# Swap by swap: a nanobody against peptide methionine sulfoxide reductase

The target is peptide methionine sulfoxide reductase from Alphaproteobacteria.

Target sequence: MSVKSPTAFEEALAQLNDGHQEGDFNGRRWGATVHRSKDGRRVWLLAEQLGGREIVSFNLYRTNDSGSVLMPCEMSSEKVVEFVLHFRPDA

Starting nanobody, numbered sequentially along the chain: QLQLVESGGGLVQAGGSLRLSCTASGSTDYSGWFRQGPGKEREFVAVIFSDDGKAYYVDSVKGRFTISRDNAKNTLYLQMNSLKSEDTAVYYCAAMQVVYGRASQYWGKGTRVTVSS

This is the structural model for those sequences.
């Protein structure tokens, strides 16, 4: 499903560096890997709850009209957005 | 449905090397390895992205493990060098595939690696 205008989502996603990082989400430890294509048109995220079974994963594709298509991996768009907004990587 | 089959696990002495393989039944956007040691949490090990071949690793394996892929064979590899007892785990292949605008994640059944002192 496309992401329709969440400036907060895009700003939060921009704060996440490429690579694997650990941090906190909803009071739990998580790892997250972010990868951006060289042309800036695709973003992948794969995150896993440490000590648990939860996964967050999505592909985001930026369209020519400055919009985005968010493709959650077998989960709701709301779960993906909540993770990106509230995941706090370690310093 | 993407199928993932791991192989290459076994018993190895500390300081030794092992190479794991994961054969996929089709192409993937990314693929990687997770592991779960005895009495431990499942953890991320490494991932490689199909678009440019960029790879990322958990800190504890950097410099010792190398992830790579043979696109012609749809096969993912994990070269594990300088193995430590802490690397003992079941290693799982994971992959994401996007088909017709839908993203799905797939997991293998795992291959066991035992590192003895």
């Amino acid at each position: 499903m496309s992401v329709k205008s969440p400036t907060a989502f895009e700003e939060a996603l921009a704060q996440l560096n490429d690579g694997h990082q650990e941090g906190d989400f909803n009071g739990r430890r998580w790892g997250a890997t972010v990868h951006r294509s060289k042309d800036g048109r695709r973003v992948w995220l794969l995150a896993e709850q440490l000590g648990g079974r939860e996964i967050v994963s999505f592909n985001l594709y930026r369209t020519n009209d400055s919009g985005s298509v968010l493709m959650p991996c077998e989960m709701s768009s709301e779960k993906v957005v909540e993770f990106v907004l509230h995941f706090r990587p370690d310093a | 449905q993407l199928q993932l089959v791991e192989s290459g696990g076994g018993l190895v002495q500390a300081g030794g090397s092992l190479r794991l393989s994961c054969t996929a039944s089709g192409s993937t956007d990314y693929s990687g390895w997770f592991r779960q040691g005895p009495g431990k949490e499942r953890e991320f090990v490494a991932v490689i992205f199909s678009d440019d071949g960029k790879a990322y690793y958990v800190d504890s394996v950097k410099g010792r493990f190398t992830i790579s892929r043979d696109n012609a064979k749809n096969t993912l590899y994990l070269q594990m060098n300088s193995l430590k007892s802490e690397d003992t785990a079941v290693y799982y292949c994971a992959a994401m595939q996007v088909v017709y605008g839908r993203a799905s994640q797939y997991w293998g059944k795992g291959t066991r690696v035992t590192v003895s002192s």

The structures and binding effects here are all model predictions, so experiments might show something different.

## p.Phe49Trp

How does the p.Phe49Trp variant bind compared with the starting design, our first reference?

Result: It is predicted to bind far more weakly.

Phe49, in the binder's CDR2 loop, rests against target Thr33, His35 and Trp44. Tryptophan reaches the same residues, but binder Gln105 loses its backbone hydrogen bond to target Glu74. The larger ring may shift how the whole nanobody sits.

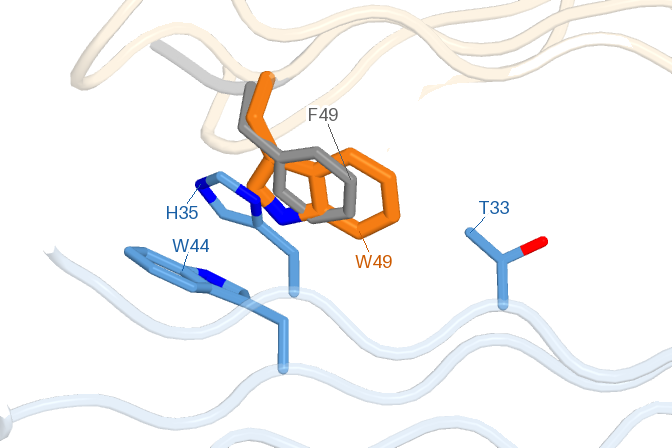
The p.Phe49Trp swap, with the old side chain gray, the new one orange, and target Thr33, His35 and Trp44 blue. Each close-up shows one of several predicted models, with close polar atoms joined by dashes; the discussion ignores those that don't recur across predictions.

## p.Tyr30Phe + p.Gly101Arg

Does p.Tyr30Phe + p.Gly101Arg make this nanobody a weaker binder?

Result: Yes, weaker in the prediction.

In CDR1, Phe30 keeps tyrosine's contact with target Leu46 and adds Trp44, but lacks the hydroxyl that bonded to Ser57. In CDR3, Gly101 only grazed target Met71, whereas arginine lies against Val69. The missing hydrogen bond is a plausible cost, though either swap could be responsible.

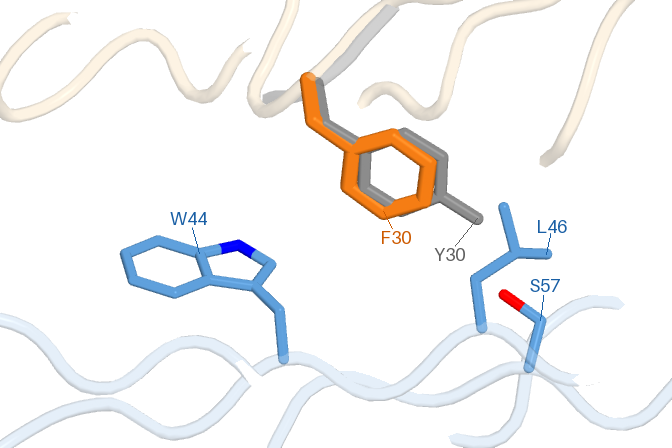
The p.Tyr30Phe swap beside target Trp44, Leu46 and Ser57.

## p.Ala103Asn

Is p.Ala103Asn tolerated without loss of affinity?

Result: Yes, predicted affinity is about the same, and the reference stays.

Ala103 in CDR3 touches target Cys73. Asparagine keeps that contact and hydrogen-bonds to the backbone of target Met71, while its own backbone pairs with Glu74. Binder Val98 loses its contact with Met71, however, so gains and losses may cancel.

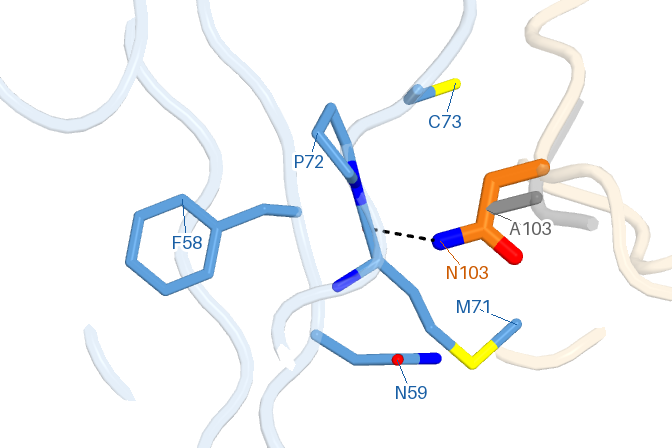
The p.Ala103Asn swap near target Met71, Pro72 and Cys73.

## p.Val98Thr

What does p.Val98Thr do to the bound state?

Result: The modelled bound state is stabilised, and this variant becomes the reference.

Threonine is shaped much like valine but carries a hydroxyl. At this CDR3 position it stays against target Met71 and adds a hydrogen bond to Asn59. That bond appears to outweigh the loss of the salt bridge between binder Asp29 and target Arg42.

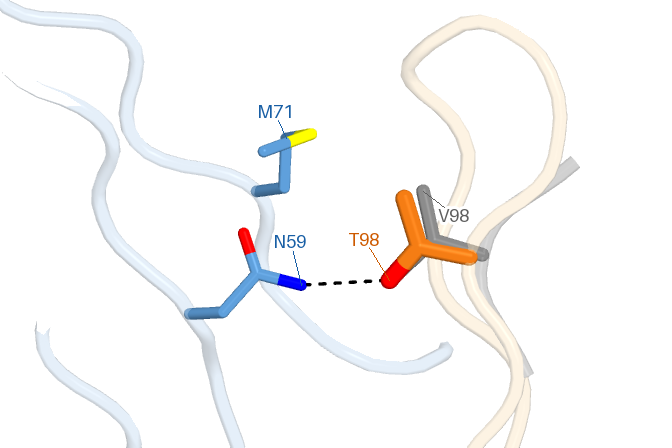
The p.Val98Thr swap with target Asn59 and Met71.

## p.Asp52His + p.Tyr56Gln

True or false: p.Asp52His + p.Tyr56Gln would boost affinity?

Result: False; predicted affinity drops sharply.

In the reference, both CDR2 residues hydrogen-bond to target His35, and the Tyr56 ring also covers Gly19 and Thr33. The variant cannot be placed reliably on the target, so its contacts are unknown. Disturbing the network around His35 is a likely cause.

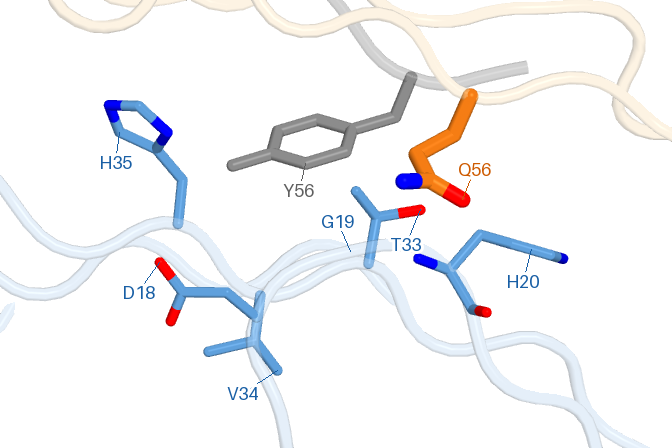
The p.Tyr56Gln swap with target Gly19, Thr33 and His35.

## p.Tyr30Asn + p.Tyr56His

Would p.Tyr30Asn + p.Tyr56His be expected to raise or lower binding?

Result: Lower it, most likely, and by a lot.

No dependable bound structure emerges. Asparagine is probably too short to reproduce binder Tyr30's contacts with target Leu46 and Ser57, and histidine offers a smaller ring than Tyr56 to target Thr33 and His35. The two effects cannot be separated here.

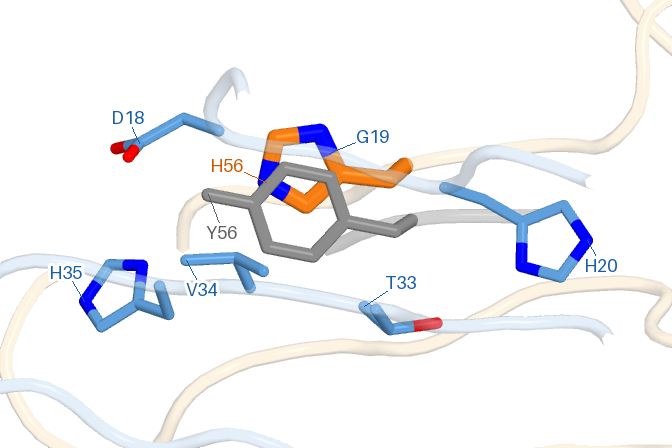
The p.Tyr56His swap near target Gly19, Thr33 and His35.

## p.Tyr30Phe + p.Phe49Met

How does the p.Tyr30Phe + p.Phe49Met variant bind compared with the reference?

Result: It is predicted to bind much more weakly.

The pair removes the hydroxyl that bonds to target Ser57 and replaces the flat ring against Thr33, His35 and Trp44 with a flexible chain. Either could loosen the fit, but the modelled complex is too uncertain to show how.

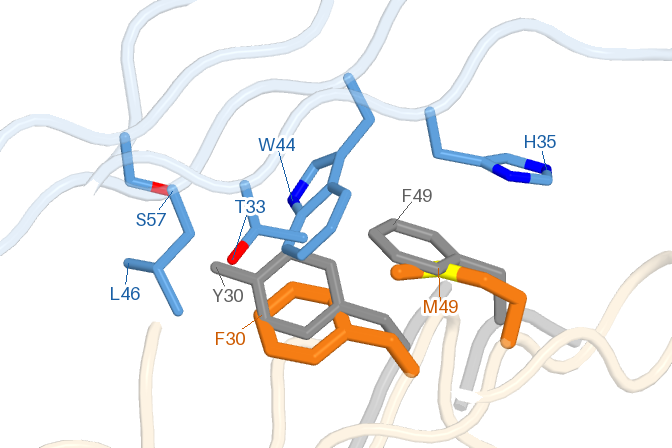
The p.Tyr30Phe + p.Phe49Met swaps with target Thr33, His35, Trp44, Leu46 and Ser57.

## p.Phe49Asn

Does p.Phe49Asn weaken the binder?

Result: Yes, computed binding is far weaker.

A small polar amide replaces the ring that lay on target Thr33, His35 and Trp44, and the nanobody finds no convincing placement. Since the larger tryptophan also fares badly, this patch seems to suit the size and shape of phenylalanine.

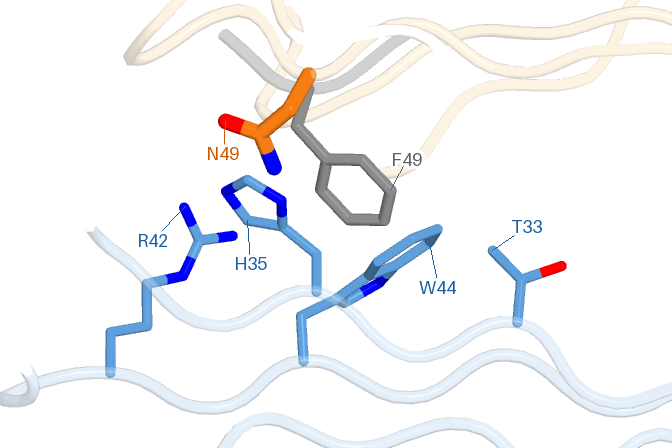
The p.Phe49Asn swap among target Thr33, His35, Arg42 and Trp44.

## p.Tyr30Ile

Can the binder take p.Tyr30Ile without losing affinity?

Result: No, much of the predicted affinity is lost.

Isoleucine is hydrophobic, which might suit target Leu46, but it is short, branched and has no hydroxyl for Ser57. Its contacts cannot be modelled with confidence. Hydrophobic character alone appears insufficient at binder position 30.

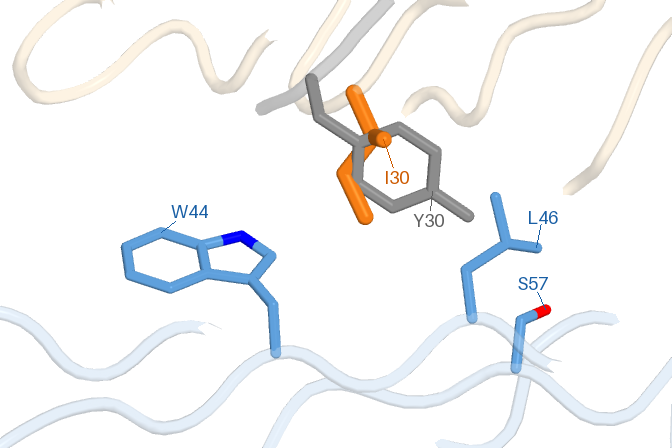
The p.Tyr30Ile swap beside target Trp44, Leu46 and Ser57.

## p.Tyr56Thr

How does p.Tyr56Thr affect the bound state?

Result: The modelled complex is strongly destabilised.

Threonine still touches target Gly19 and Thr33 and picks up His20, but gives up both the packing and the hydrogen bond with His35. Binder Gln105 also loses its backbone bond to target Glu74. A hydroxyl apparently needs tyrosine's long reach to be useful here.

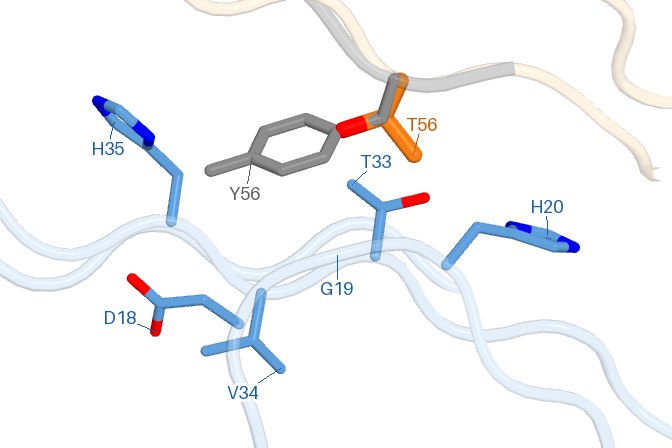
The p.Tyr56Thr swap with target Gly19, His20, Thr33 and His35.

## p.Lys54Ala + p.Thr98Ser

True or false: p.Lys54Ala + p.Thr98Ser would increase affinity?

Result: True, predicted affinity goes up, and both swaps enter the reference.

Lys54 in CDR2 leaned on target His35, which alanine hardly reaches. Ser98 keeps the hydrogen bond to target Asn59 but lets go of Met71. Elsewhere, binder Glu41 gains a salt bridge to target Arg53 and binder Val47 meets target Thr33, while binder Met96 leaves target Trp44 and Cys73. The interface seems to resettle, and this variant alone cannot say which swap helps.

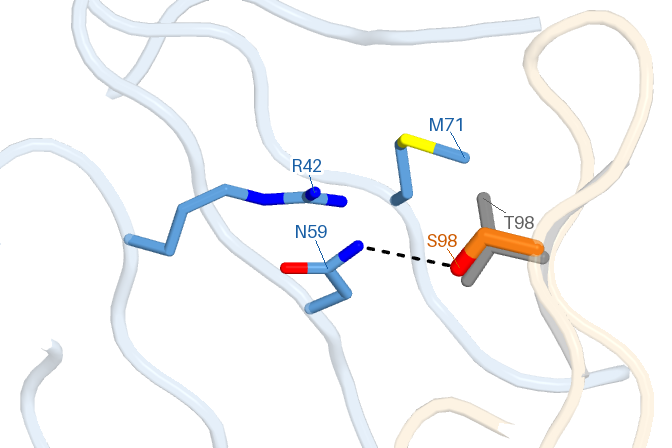
The p.Thr98Ser swap near target Arg42, Asn59 and Met71.

## p.Asp29Tyr + p.Ser104Gly

Should p.Asp29Tyr + p.Ser104Gly raise or lower binding?

Result: It is expected to lower it greatly.

In the reference, Asp29 of CDR1 forms a salt bridge with target Arg42 and a hydrogen bond with Trp44, while Ser104 of CDR3 only brushes target Cys73 and Glu74. Tyrosine removes the charge and glycine may loosen the loop, but there is no trustworthy bound structure to check either idea against.

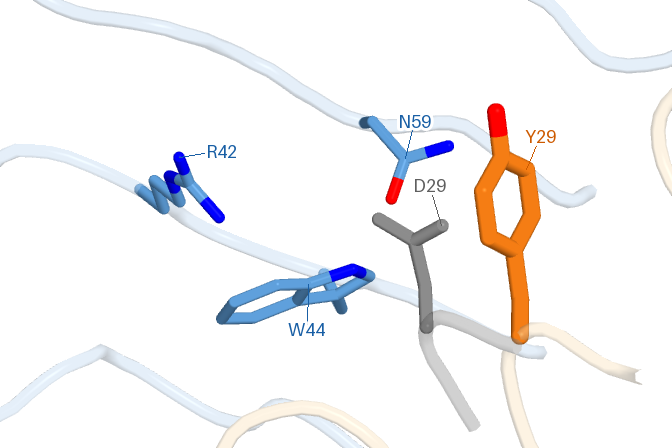
The p.Asp29Tyr swap with target Arg42, Trp44 and Asn59.

## p.Ser98Thr

How does the p.Ser98Thr variant compare with the reference?

Result: It is predicted to bind about equally well, so Ser98 stays.

Both side chains hydrogen-bond to target Asn59, and threonine's extra methyl seems to matter little. Because this variant keeps Ala54, it also suggests that p.Lys54Ala supplied the gain in the earlier pair.

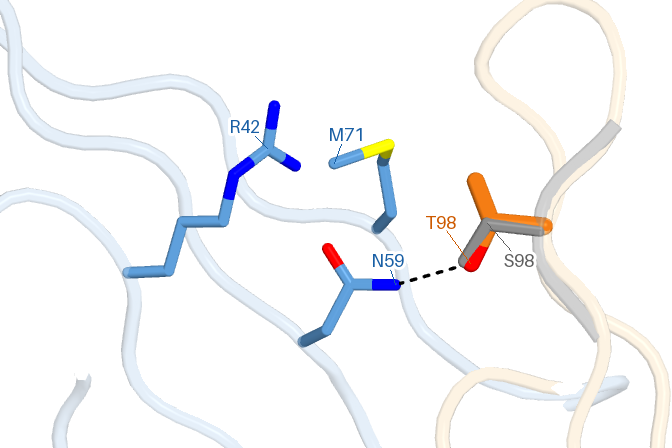
The p.Ser98Thr swap beside target Arg42, Asn59 and Met71.

## p.Ser98Gly

Does p.Ser98Gly make for a weaker binder?

Result: Yes, a far weaker one in the model.

Glycine cannot make serine's side-chain hydrogen bond and scarcely meets target Asn59. The backbone bond from binder Gln105 to target Glu74 goes too. Taken with valine, threonine and serine, this points to the hydroxyl as the useful feature, though glycine's flexibility may add to the cost.

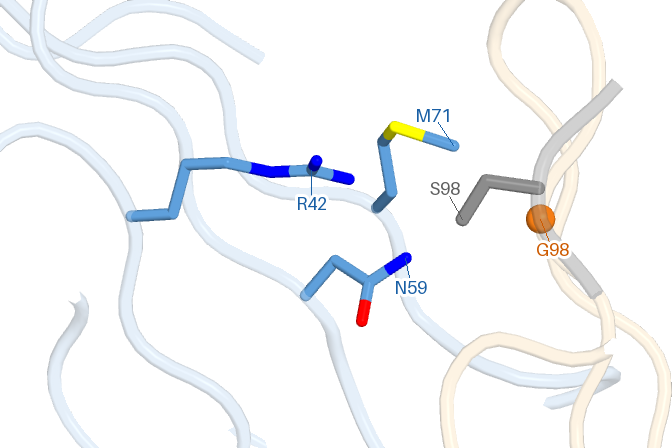
The p.Ser98Gly swap with target Arg42, Asn59 and Met71.

## p.Tyr56Val

Is p.Tyr56Val tolerated with affinity intact?

Result: No, the predicted loss is large.

Like threonine, valine contacts target Gly19, His20 and Thr33 but misses His35. Binder Glu41 also loses target Gly52 and Arg53, and binder Val47 parts from target Thr33. Polar or not, these short side chains fare alike, which suggests that reaching His35 is what counts.

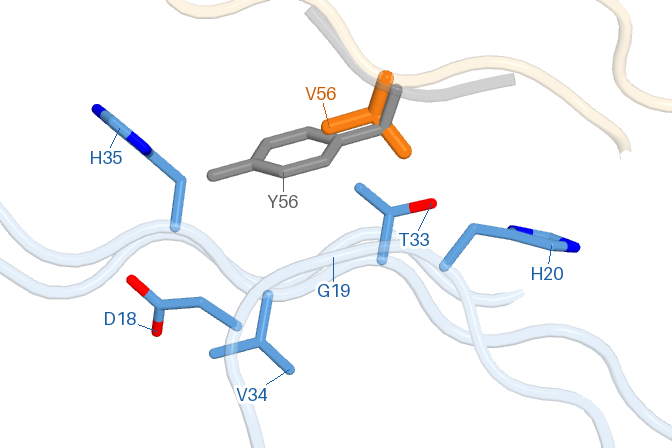
The p.Tyr56Val swap near target Gly19, His20, Thr33 and His35.

## p.Tyr30His + p.Phe49Asp

What is the impact of p.Tyr30His + p.Phe49Asp on the bound state?

Result: The bound state is predicted to be destabilised.

His30 touches target Trp44 and Leu46 but makes no bond to Ser57. Asp49 keeps target His35 and drops Thr33, adding a salt bridge to Arg42 and a hydrogen bond to Trp44. Nearby, binder Asp51 trades target His35 for Arg42, and binder Asp29 loses target Trp44. The new polar contacts may repay only part of what is lost.

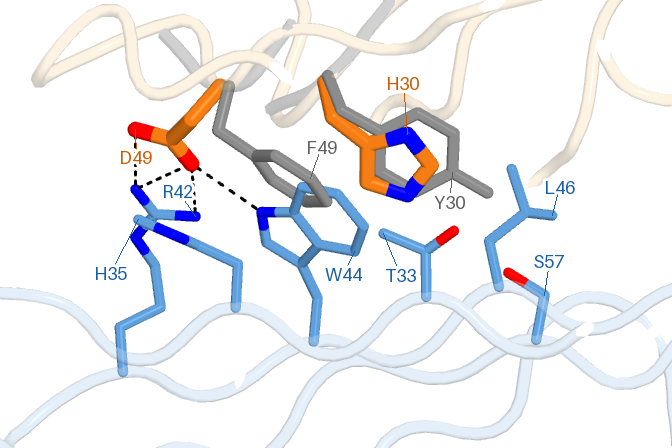
The p.Tyr30His + p.Phe49Asp swaps among target His35, Arg42, Trp44, Leu46 and Ser57.

## p.Asp51Ser + p.Ala103Ile

True or false: p.Asp51Ser + p.Ala103Ile would improve affinity?

Result: False; computed affinity falls steeply.

Ser51 in CDR2 stays against target Trp44 but loses aspartate's hydrogen bond to His35. Ile103 extends beyond target Cys73 to Phe58, Asn59 and Met71. Meanwhile, binder Asp29 loses target Trp44, and binder Arg42 comes close to the similarly charged target Arg53. The lost bond, the added bulk or both could be responsible.

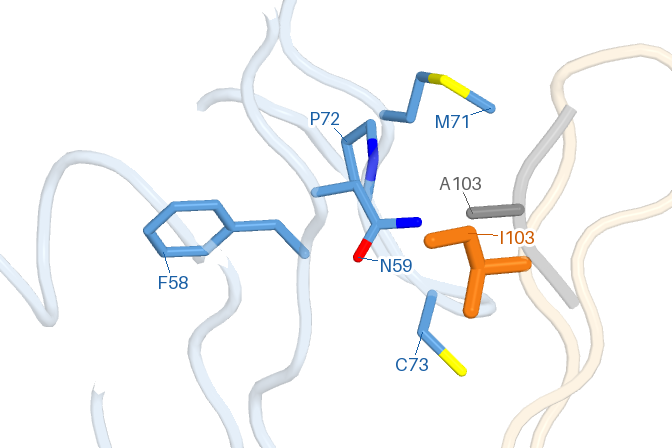
The p.Ala103Ile swap with target Phe58, Asn59, Met71 and Cys73.

## p.Gln105Met

Would p.Gln105Met be expected to raise or lower binding?

Result: Raise it, the model predicts, and this variant becomes the reference.

Methionine keeps this CDR3 position's backbone hydrogen bond to target Glu74 and adds packing against Cys73, whose fairly nonpolar side chain probably suits a thioether better than an amide. Other gains may contribute: binder Asp29 bonds to target Asn59, binder Arg42 bonds to the backbone of target Arg53, and binder Val47 meets target Leu46.

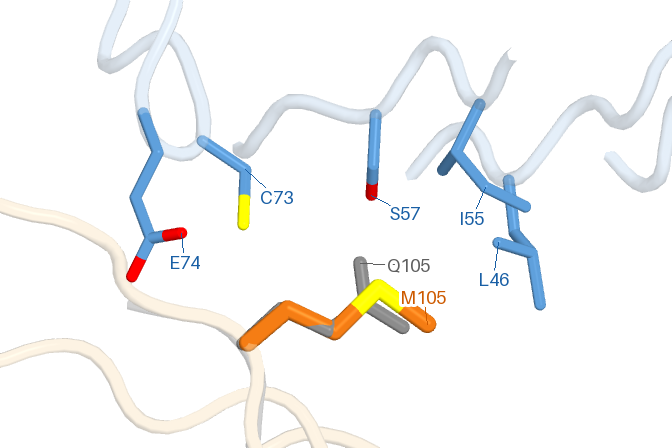
The p.Gln105Met swap near target Leu46, Ile55, Cys73 and Glu74.

## p.Lys54Ala + p.Val98Ser + p.Gln105Met

The best design overall carries these three changes and is predicted to bind far better than the start, with a confidently modelled interface.

Final sequence: QLQLVESGGGLVQAGGSLRLSCTASGSTDYSGWFRQGPGKEREFVAVIFSDDGAAYYVDSVKGRFTISRDNAKNTLYLQMNSLKSEDTAVYYCAAMQSVYGRASMYWGKGTRVTVSS

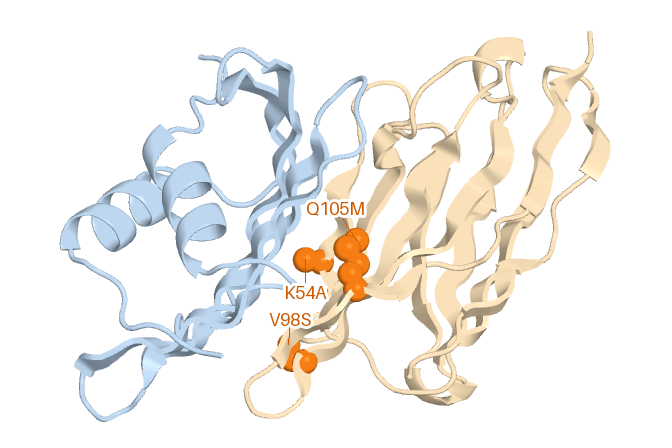
The whole final complex, with the target pale blue, the binder pale orange and side chains that differ from the start as orange spheres.

## What this target wants from a binder

The predictions favor aromatic side chains laid across the target's strands. Binder Tyr30 covers target Leu46 and bonds to Ser57, binder Phe49 fits against target Thr33, His35 and Trp44, and binder Tyr56 reaches target His35 with both packing and a hydrogen bond. Around them, binder Asp29, Asp51 and Asp52 supply polar contacts and look worth keeping, although each is changed only alongside another swap.

In CDR3, the models prefer serine or threonine at 98 to bond with target Asn59, and methionine over glutamine at 105 beside target Cys73. Alanine suffices at binder position 103, where asparagine is also tolerated. Back in CDR2, alanine appears preferable to lysine at 54.

The predictions argue against resizing Phe49, shortening Tyr56 or removing the hydroxyl at 30 or 98. New contacts alone are a poor guide, since several variants gain them, lose existing hydrogen bonds and are predicted to bind more weakly.